# Sequence variants of a minibinder against Arabidopsis S-protein homolog 13

The target was S-protein homolog 13 from Arabidopsis thaliana. Its site spanned a basic helical segment, a strand surface and neighbouring loops, including a tryptophan-bearing tail.

Target sequence: GRLELKNEISGVASVRKAKLAVRCWSNEDDLGWNMLKPKQSRIWKFTTMNMWPFQKTEFRCQFRSGFGTTNEDVVTVFSVKDGFRKQCGVGGDECFWVAKRDGFYLRRIVKDGGGDSRKKYVDVLKSKWVWKW

Starting 78-residue minibinder: NEAELMRGMNTDDQLALQYIMLLDRLKNAGGDEARRRRVGRQIFAVADEYDAWARERGLMAPDEVDPEAEAERREVEQ

Predicted structure:
């Protein structure tokens, strides 16, 4: 499996507003807080073995930007459950998430009917940033 | 523990994390007006420090104003 989190926040005047903080964990590992600059990604690769207990692989994250947090404080970004895997696109073994100025998006890889090696994406809004005070 | 998380971070990332984590504290202050105002002052102090750091390094123009940041300041002060 593969999980990628990318910061695509742009169109802001200040460096501090363009940063993304991400803390992710699984059942077995806490990956800690990671700071992402504009255009920067964090990528985790892992094996989703067809053996107990690996059939329960799940990664959850907290996202913080200069514009606030996601509406749900903890977001599931990868899960082996069938309902979740279909959301990430074909195969469901790779999930790609993108932070933008207005919110947090799931980037789904969609099949290109032309056989071109260049992949097409559809970005699906998961949550607008919320600033609660 | 925020101190442990900041070990090995460069100044840019440390200032960014301080700013971002203070936003969480504002969220968690709820309706406590005194705490909201105190956390808001901390947020703007760190924001000013970060912006000064960025301007010193040419990452942000000396006279540049972020209108969204100014709107946020007004919203927090209400």
């Amino acid at each position: 499996g593969r999980l990628e989190l990318k910061n695509e926040i742009s169109g802001v005047a200040s460096v501090r507003k363009a940063k993304l903080a991400v803390r992710c964990w699984s059942n077995e590992d806490d990956l800690g807080w990671n700071m992402l600059k504009p255009k920067q990604s964090r990528i985790w690769k892992f094996t989703t073995m067809n053996m107990w207990p690996f059939q329960k692989t799940e990664f959850r994250c907290q996202f913080r930007s200069g514009f606030g947090t996601t509406n749900e404080d903890v977001v599931t970004v990868f899960s082996v459950k069938d309902g979740f895997r279909k959301q990430c696109g074909v195969g469901g073994d790779e999930c790609f998430w993108v932070a933008k100025r207005d919110g947090f998006y799931l980037r789904r890889i969609v099949k290109d009917g032309g056989g071109d090696s260049r992949k097409k994406y559809v970005d699906v809004l998961k949550s607008k940033w919320v600033w609660k005070w | 523990n925020e101190a442990e998380l900041m070990r090995g971070m460069n100044t840019d990332d440390q200032l960014a994390l301080q700013y971002i984590m203070l936003l969480d504290r504002l969220k968690n202050a709820g309706g406590d007006e005194a705490r909201r105002r105190r956390v808001g002052r901390q947020i703007f102090a760190v924001a000013d420090e970060y912006d000064a750091w960025a301007r010193e390094r040419g990452l942000m123009a000396p006279d540049e104003v972020d209108p969204e940041a100014e709107a946020e300041r007004r919203e927090v002060e209400q």

Initially, binder helix 2 lay across target Lys19, Trp33, Met35 and Arg64, while helices 3 and 4 reached target Arg16, Lys17 and Trp133. All structures and effects on binding described here were computed rather than measured. Each variant was compared with its parent sequence, the best design up to that point.

## 1. Tyr19Phe

Tyr19Phe probably underperformed in silico and was not kept. Binder Tyr19 had hydrogen-bonded to target Arg16. Phenylalanine still touched that arginine and reached target Lys17, but the bond was lost and the binder shifted, suggesting that the hydroxyl helped position helix 2.

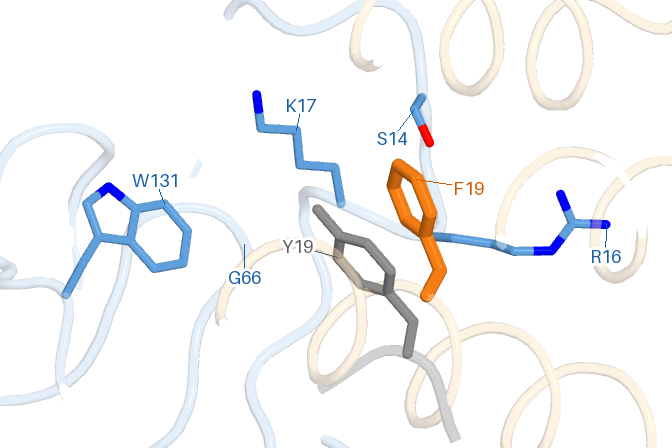
Tyr19Phe near target Arg16 and Lys17, with the old side chain gray, the new one orange and target residues blue. Only one of the repeated predictions is pictured each time, with dashes for its possible hydrogen bonds; the description keeps to bonds found in a majority of the models.

## 2. Glu68Asp + Glu72Ile + Glu75Ala

Glu68Asp + Glu72Ile + Glu75Ala was predicted to diminish binding and was set aside. Binder residue 68 switched its salt bridge from target Arg101 to Lys17, which residue 72 no longer engaged. Binder Ile72 and Ala75 touched target Trp133, but the hydrogen bond from residue 75 disappeared. Lost polar contacts may have outweighed the gains.

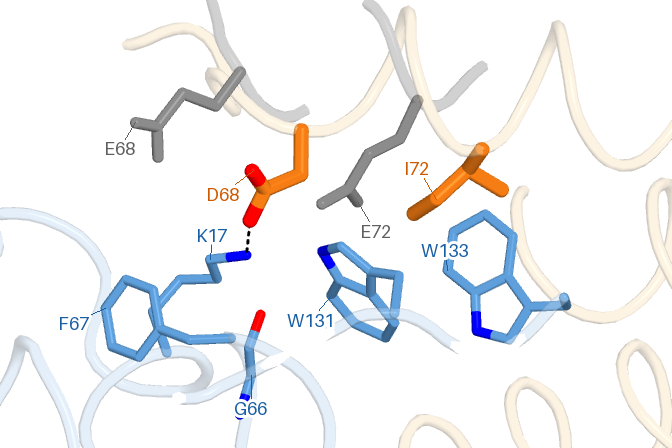
Glu68Asp and Glu72Ile near target Lys17, Trp131 and Trp133, with the parent binder overlaid on the new pose.

## 3. Leu17Phe

The Leu17Phe variant was predicted to bind more tightly and became the parent sequence. Leucine had touched only target Met35, whereas phenylalanine also reached target Trp33. The larger, aromatic side chain plausibly covered this hydrophobic strand patch more fully.

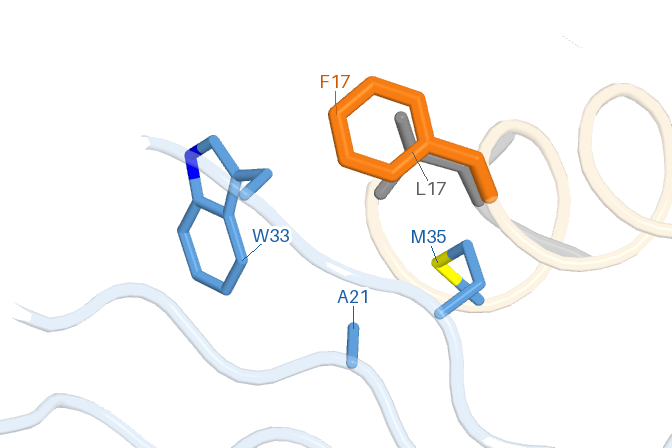
Leu17Phe beside target Ala21, Trp33 and Met35.

## 4. Asn28Lys + Ala69Leu

With Asn28Lys + Ala69Leu, the design was less likely to bind, by the model, and the parent sequence stood. Binder Leu69 met target Trp131, where alanine had only grazed target Arg16. Binder Lys28 brought a positive charge near target Arg64, and binder Tyr19 lost its hydrogen bonds to target Arg16 and Lys17. Either change could have contributed.

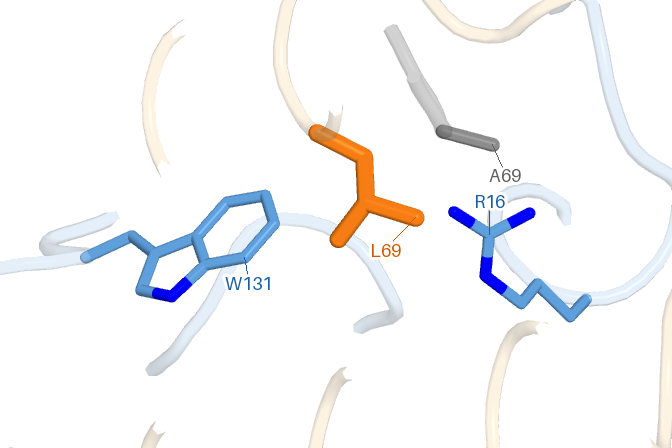
Ala69Leu with target Arg16 and Trp131.

## 5. Ala69Leu + Glu72Tyr

Ala69Leu + Glu72Tyr outperformed the parent sequence in silico, and both edits were carried forward. Binder residue 72 gave up salt bridges to target Arg16 and Lys17. Both new side chains rested against target Trp133, joined by binder Leu23 and Ile43. Enclosing that indole ring may have more than repaid the lost charge pairs.

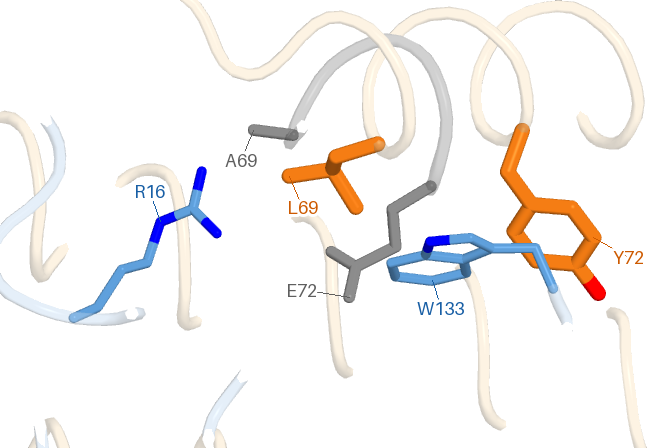
Ala69Leu and Glu72Tyr near target Arg16 and Trp133, with the parent binder overlaid on the new pose.

## 6. Asp12Tyr + Asp24Glu + Lys27Leu

Asp12Tyr + Asp24Glu + Lys27Leu was predicted to bind far more weakly and was dropped. Binder Tyr12 found no lasting partner to replace the salt bridge with target Lys19. Binder Leu27 touched target Lys132 but lost the hydrogen bond to target Thr69. Because binder Glu24 preserved the pairing with target Arg64, the other edits seemed the likelier causes.

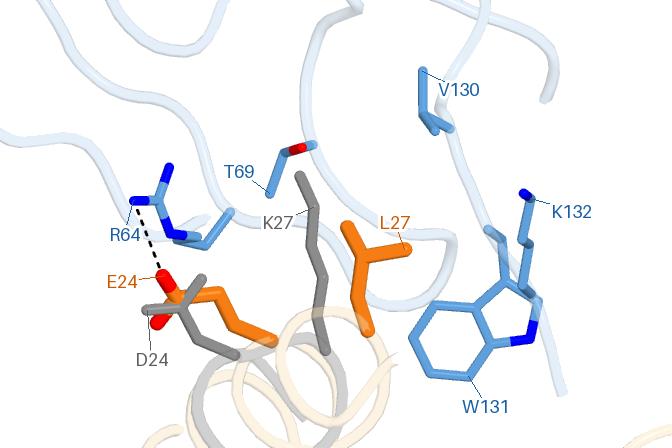
Asp24Glu and Lys27Leu with target Arg64, Thr69, Trp131 and Lys132.

## 7. Phe17Tyr + Tyr72Trp

Phe17Tyr + Tyr72Trp left predicted binding about unchanged and was not adopted. Binder Tyr17 still covered target Trp33 and Met35, and binder Trp72 still met target Trp133. Both positions appeared to tolerate another aromatic ring, although offsetting effects could not be excluded.

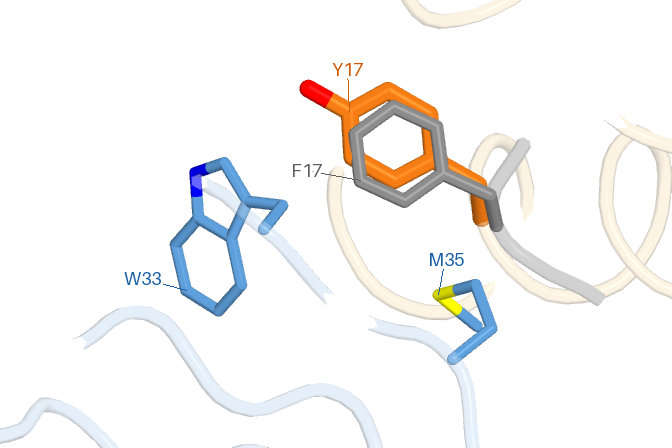
Phe17Tyr beside target Trp33 and Met35.

## 8. Ile43Tyr

Ile43Tyr underperformed by a wide margin in silico and was discarded. Isoleucine had contacted target Trp133, but tyrosine met target Trp131 instead. Binder Leu23 also lost target Trp133, and binder Leu26 lost target Trp131. The bulkier ring probably disrupted the hydrophobic fit around the tail.

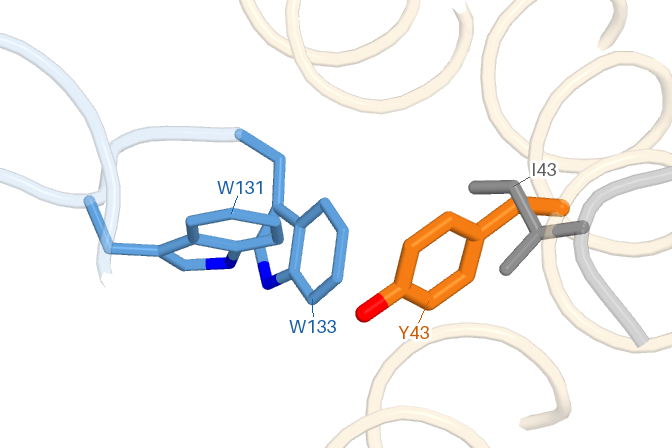
Ile43Tyr with target Trp131 and Trp133.

## 9. Leu5Ala + Asn28Lys + Pro67Glu

Leu5Ala + Asn28Lys + Pro67Glu was predicted to boost binding, and all three edits entered the parent sequence. Their own contacts did not explain this: binder Ala5 still touched target Trp33, binder Lys28 again sat near the like-charged target Arg64, and binder residue 67 had no stable partner before or after. The benefit may have been indirect, since binder Phe17 gained target Ala21 and binder Asp66 gained target Arg16.

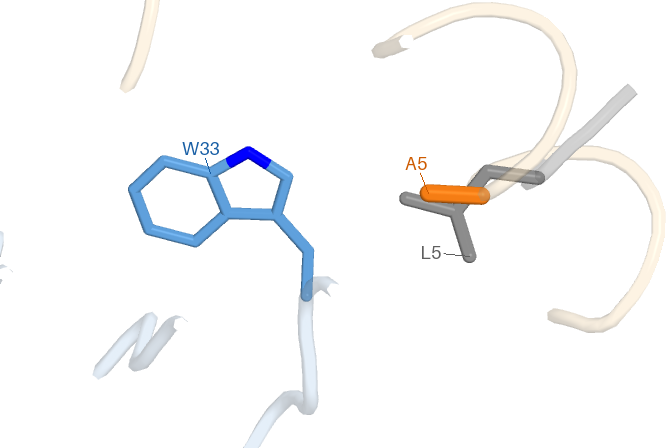
Leu5Ala beside target Trp33.

## 10. Phe17Lys

Phe17Lys made the design much less likely to bind, by the model, so phenylalanine stayed. Lysine held none of the ring's contacts with target Ala21, Trp33 and Met35, and the binder moved. A flexible, charged side chain apparently suited this nonpolar patch poorly.

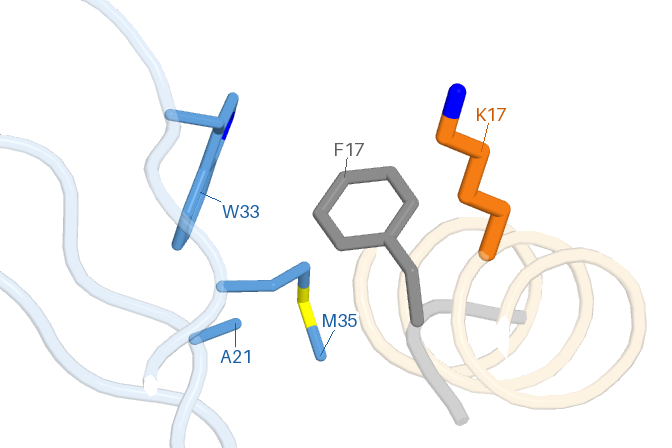
Phe17Lys with target Ala21, Trp33 and Met35.

## 11. Met9Phe + Leu23Gln + Lys27Val

Met9Phe + Leu23Gln + Lys27Val roughly matched the parent sequence in silico and was not retained. Binder Phe9 reached target Trp33 as well as Met35. Binder Gln23 left the tail tryptophans but hydrogen-bonded to the backbone of target Ser65, while binder Val27 exchanged a bond to target Thr69 for contact with target Lys132. Gains and losses may have cancelled.

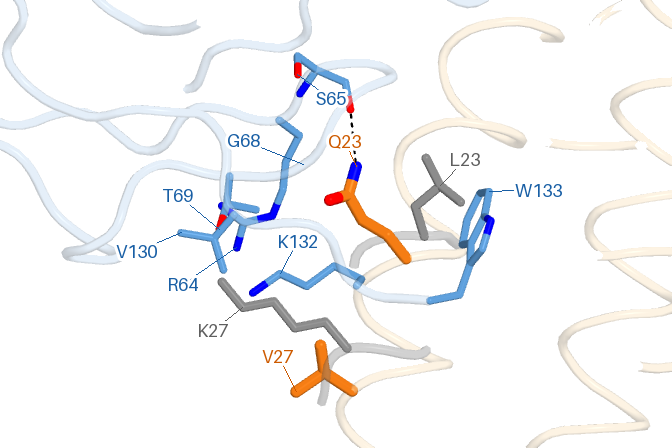
Leu23Gln and Lys27Val near target Arg64, Ser65, Thr69 and Lys132.

## 12. Tyr50Trp

Predicted binding was essentially the same with Tyr50Trp, and tyrosine was kept. Tryptophan stayed against target Arg16 and traded target Val15 for Lys17, losing the hydrogen bond to target Lys19. New contacts elsewhere, including a hydrogen bond from binder Glu64 to target Ser14, possibly compensated.

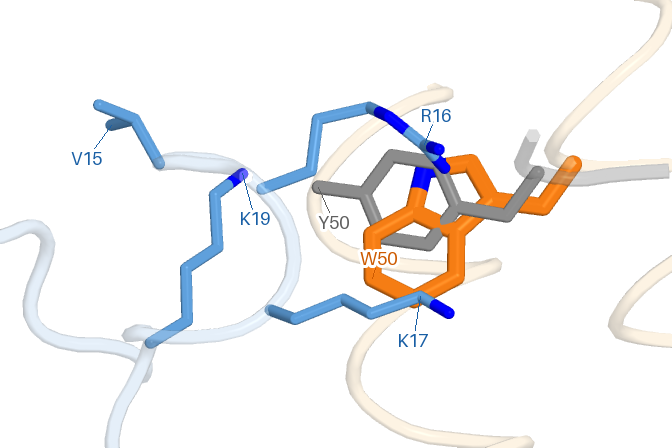
Tyr50Trp among target Val15, Arg16, Lys17 and Lys19.

## 13. Asp13Val + Ala47Tyr + Leu69Glu

Asp13Val + Ala47Tyr + Leu69Glu was predicted to diminish binding sharply and was rejected. The binder could not be placed reliably, so only the former contacts offered clues. The edits removed an acidic partner of target Lys19, added bulk where alanine had met target Arg16, and put a charge where leucine had met target Trp133.

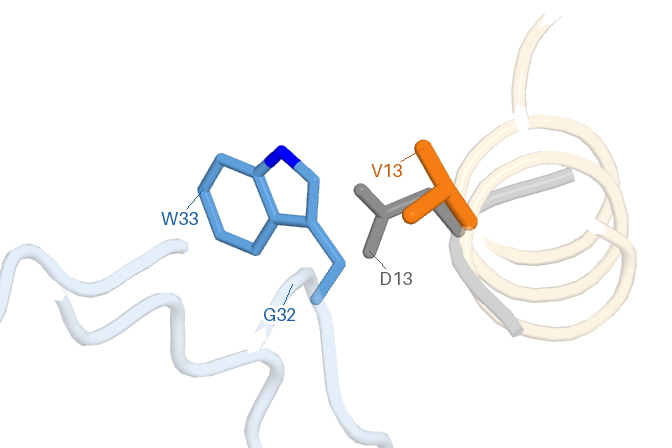
Asp13Val with target Gly32 and Trp33, with the parent binder overlaid on the new pose.

## 14. Leu23His

The Leu23His variant was predicted to bind more weakly, and leucine remained. Histidine hydrogen-bonded to target Trp133 and touched target Lys132, but gave up target Gly66 and Trp131. Binder Leu26 also lost target Trp131, suggesting that the new bond did not make up for poorer nonpolar contact.

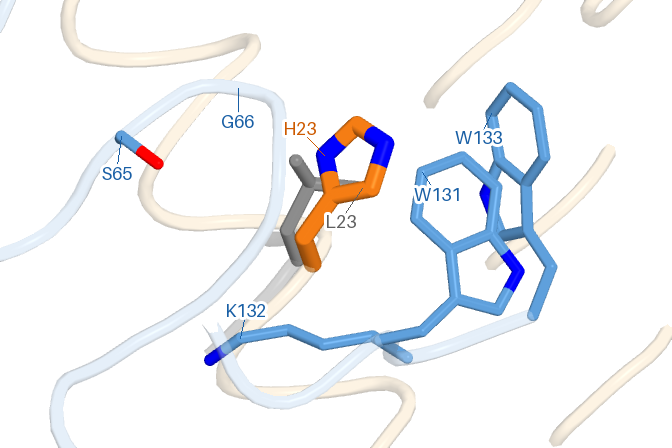
Leu23His near target Gly66, Trp131, Lys132 and Trp133.

## 15. Ile20Leu + Leu23Arg + Tyr72Val

Ile20Leu + Leu23Arg + Tyr72Val greatly underperformed in silico and was not carried forward. Binder Leu20 exchanged target Lys19 and Ala21 for target Leu20, and binder Arg23 approached the positively charged target Lys17. Target Trp133 kept the smaller binder Val72 but lost binder Leu26 and Ile43. Repulsion and a looser enclosure were both plausible causes.

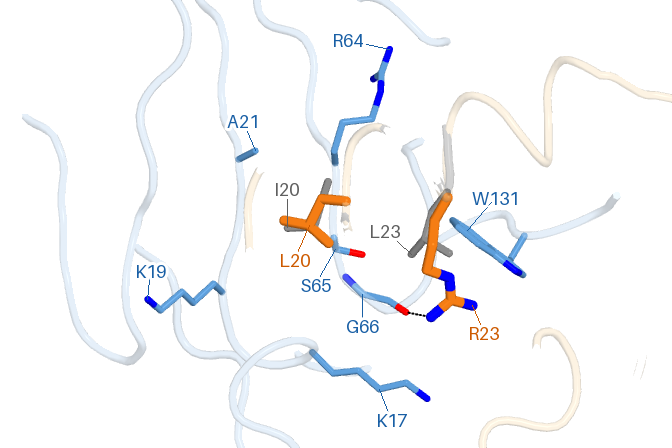
Ile20Leu and Leu23Arg near target Lys17, Lys19, Arg64 and Trp131.

## Final design and interface preferences

The best design was variant 9, which carried Leu5Ala + Leu17Phe + Asn28Lys + Pro67Glu + Ala69Leu + Glu72Tyr. It was predicted to bind far more tightly than the start, with a confidently modelled interface.

Final sequence: NEAEAMRGMNTDDQLAFQYIMLLDRLKKAGGDEARRRRVGRQIFAVADEYDAWARERGLMAPDEVDEELEAYRREVEQ

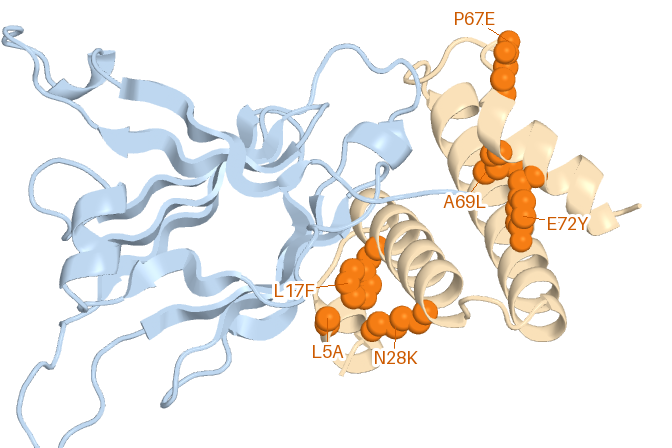
The final complex, with the target pale blue, the binder pale orange and side chains that differ from the start as orange spheres.

The predictions favored covering two hydrophobic patches. Target Ala21, Trp33 and Met35 were best served by an aromatic ring at binder position 17, where phenylalanine was the only edit to improve the design on its own. Target Trp131 and Trp133 were best enclosed by binder Leu23, Leu26, Ile43 and Leu69, with an aromatic residue at position 72.

Around these patches, the favored design matched the target's positive charges with acids: binder Asp12 and Asp13 with target Lys19, binder Asp24 with target Arg64, and binder Asp51 and Asp66 with target Arg16. None of these was varied alone. Tyrosine was probably preferable to phenylalanine at binder position 19, while position 50 accepted tyrosine or tryptophan.

In the binder, the predictions disfavored lysine at position 17, tyrosine at 43 and histidine at 23. Less directly, combined edits argued against arginine at 23 and against removing the acids at 12 and 13.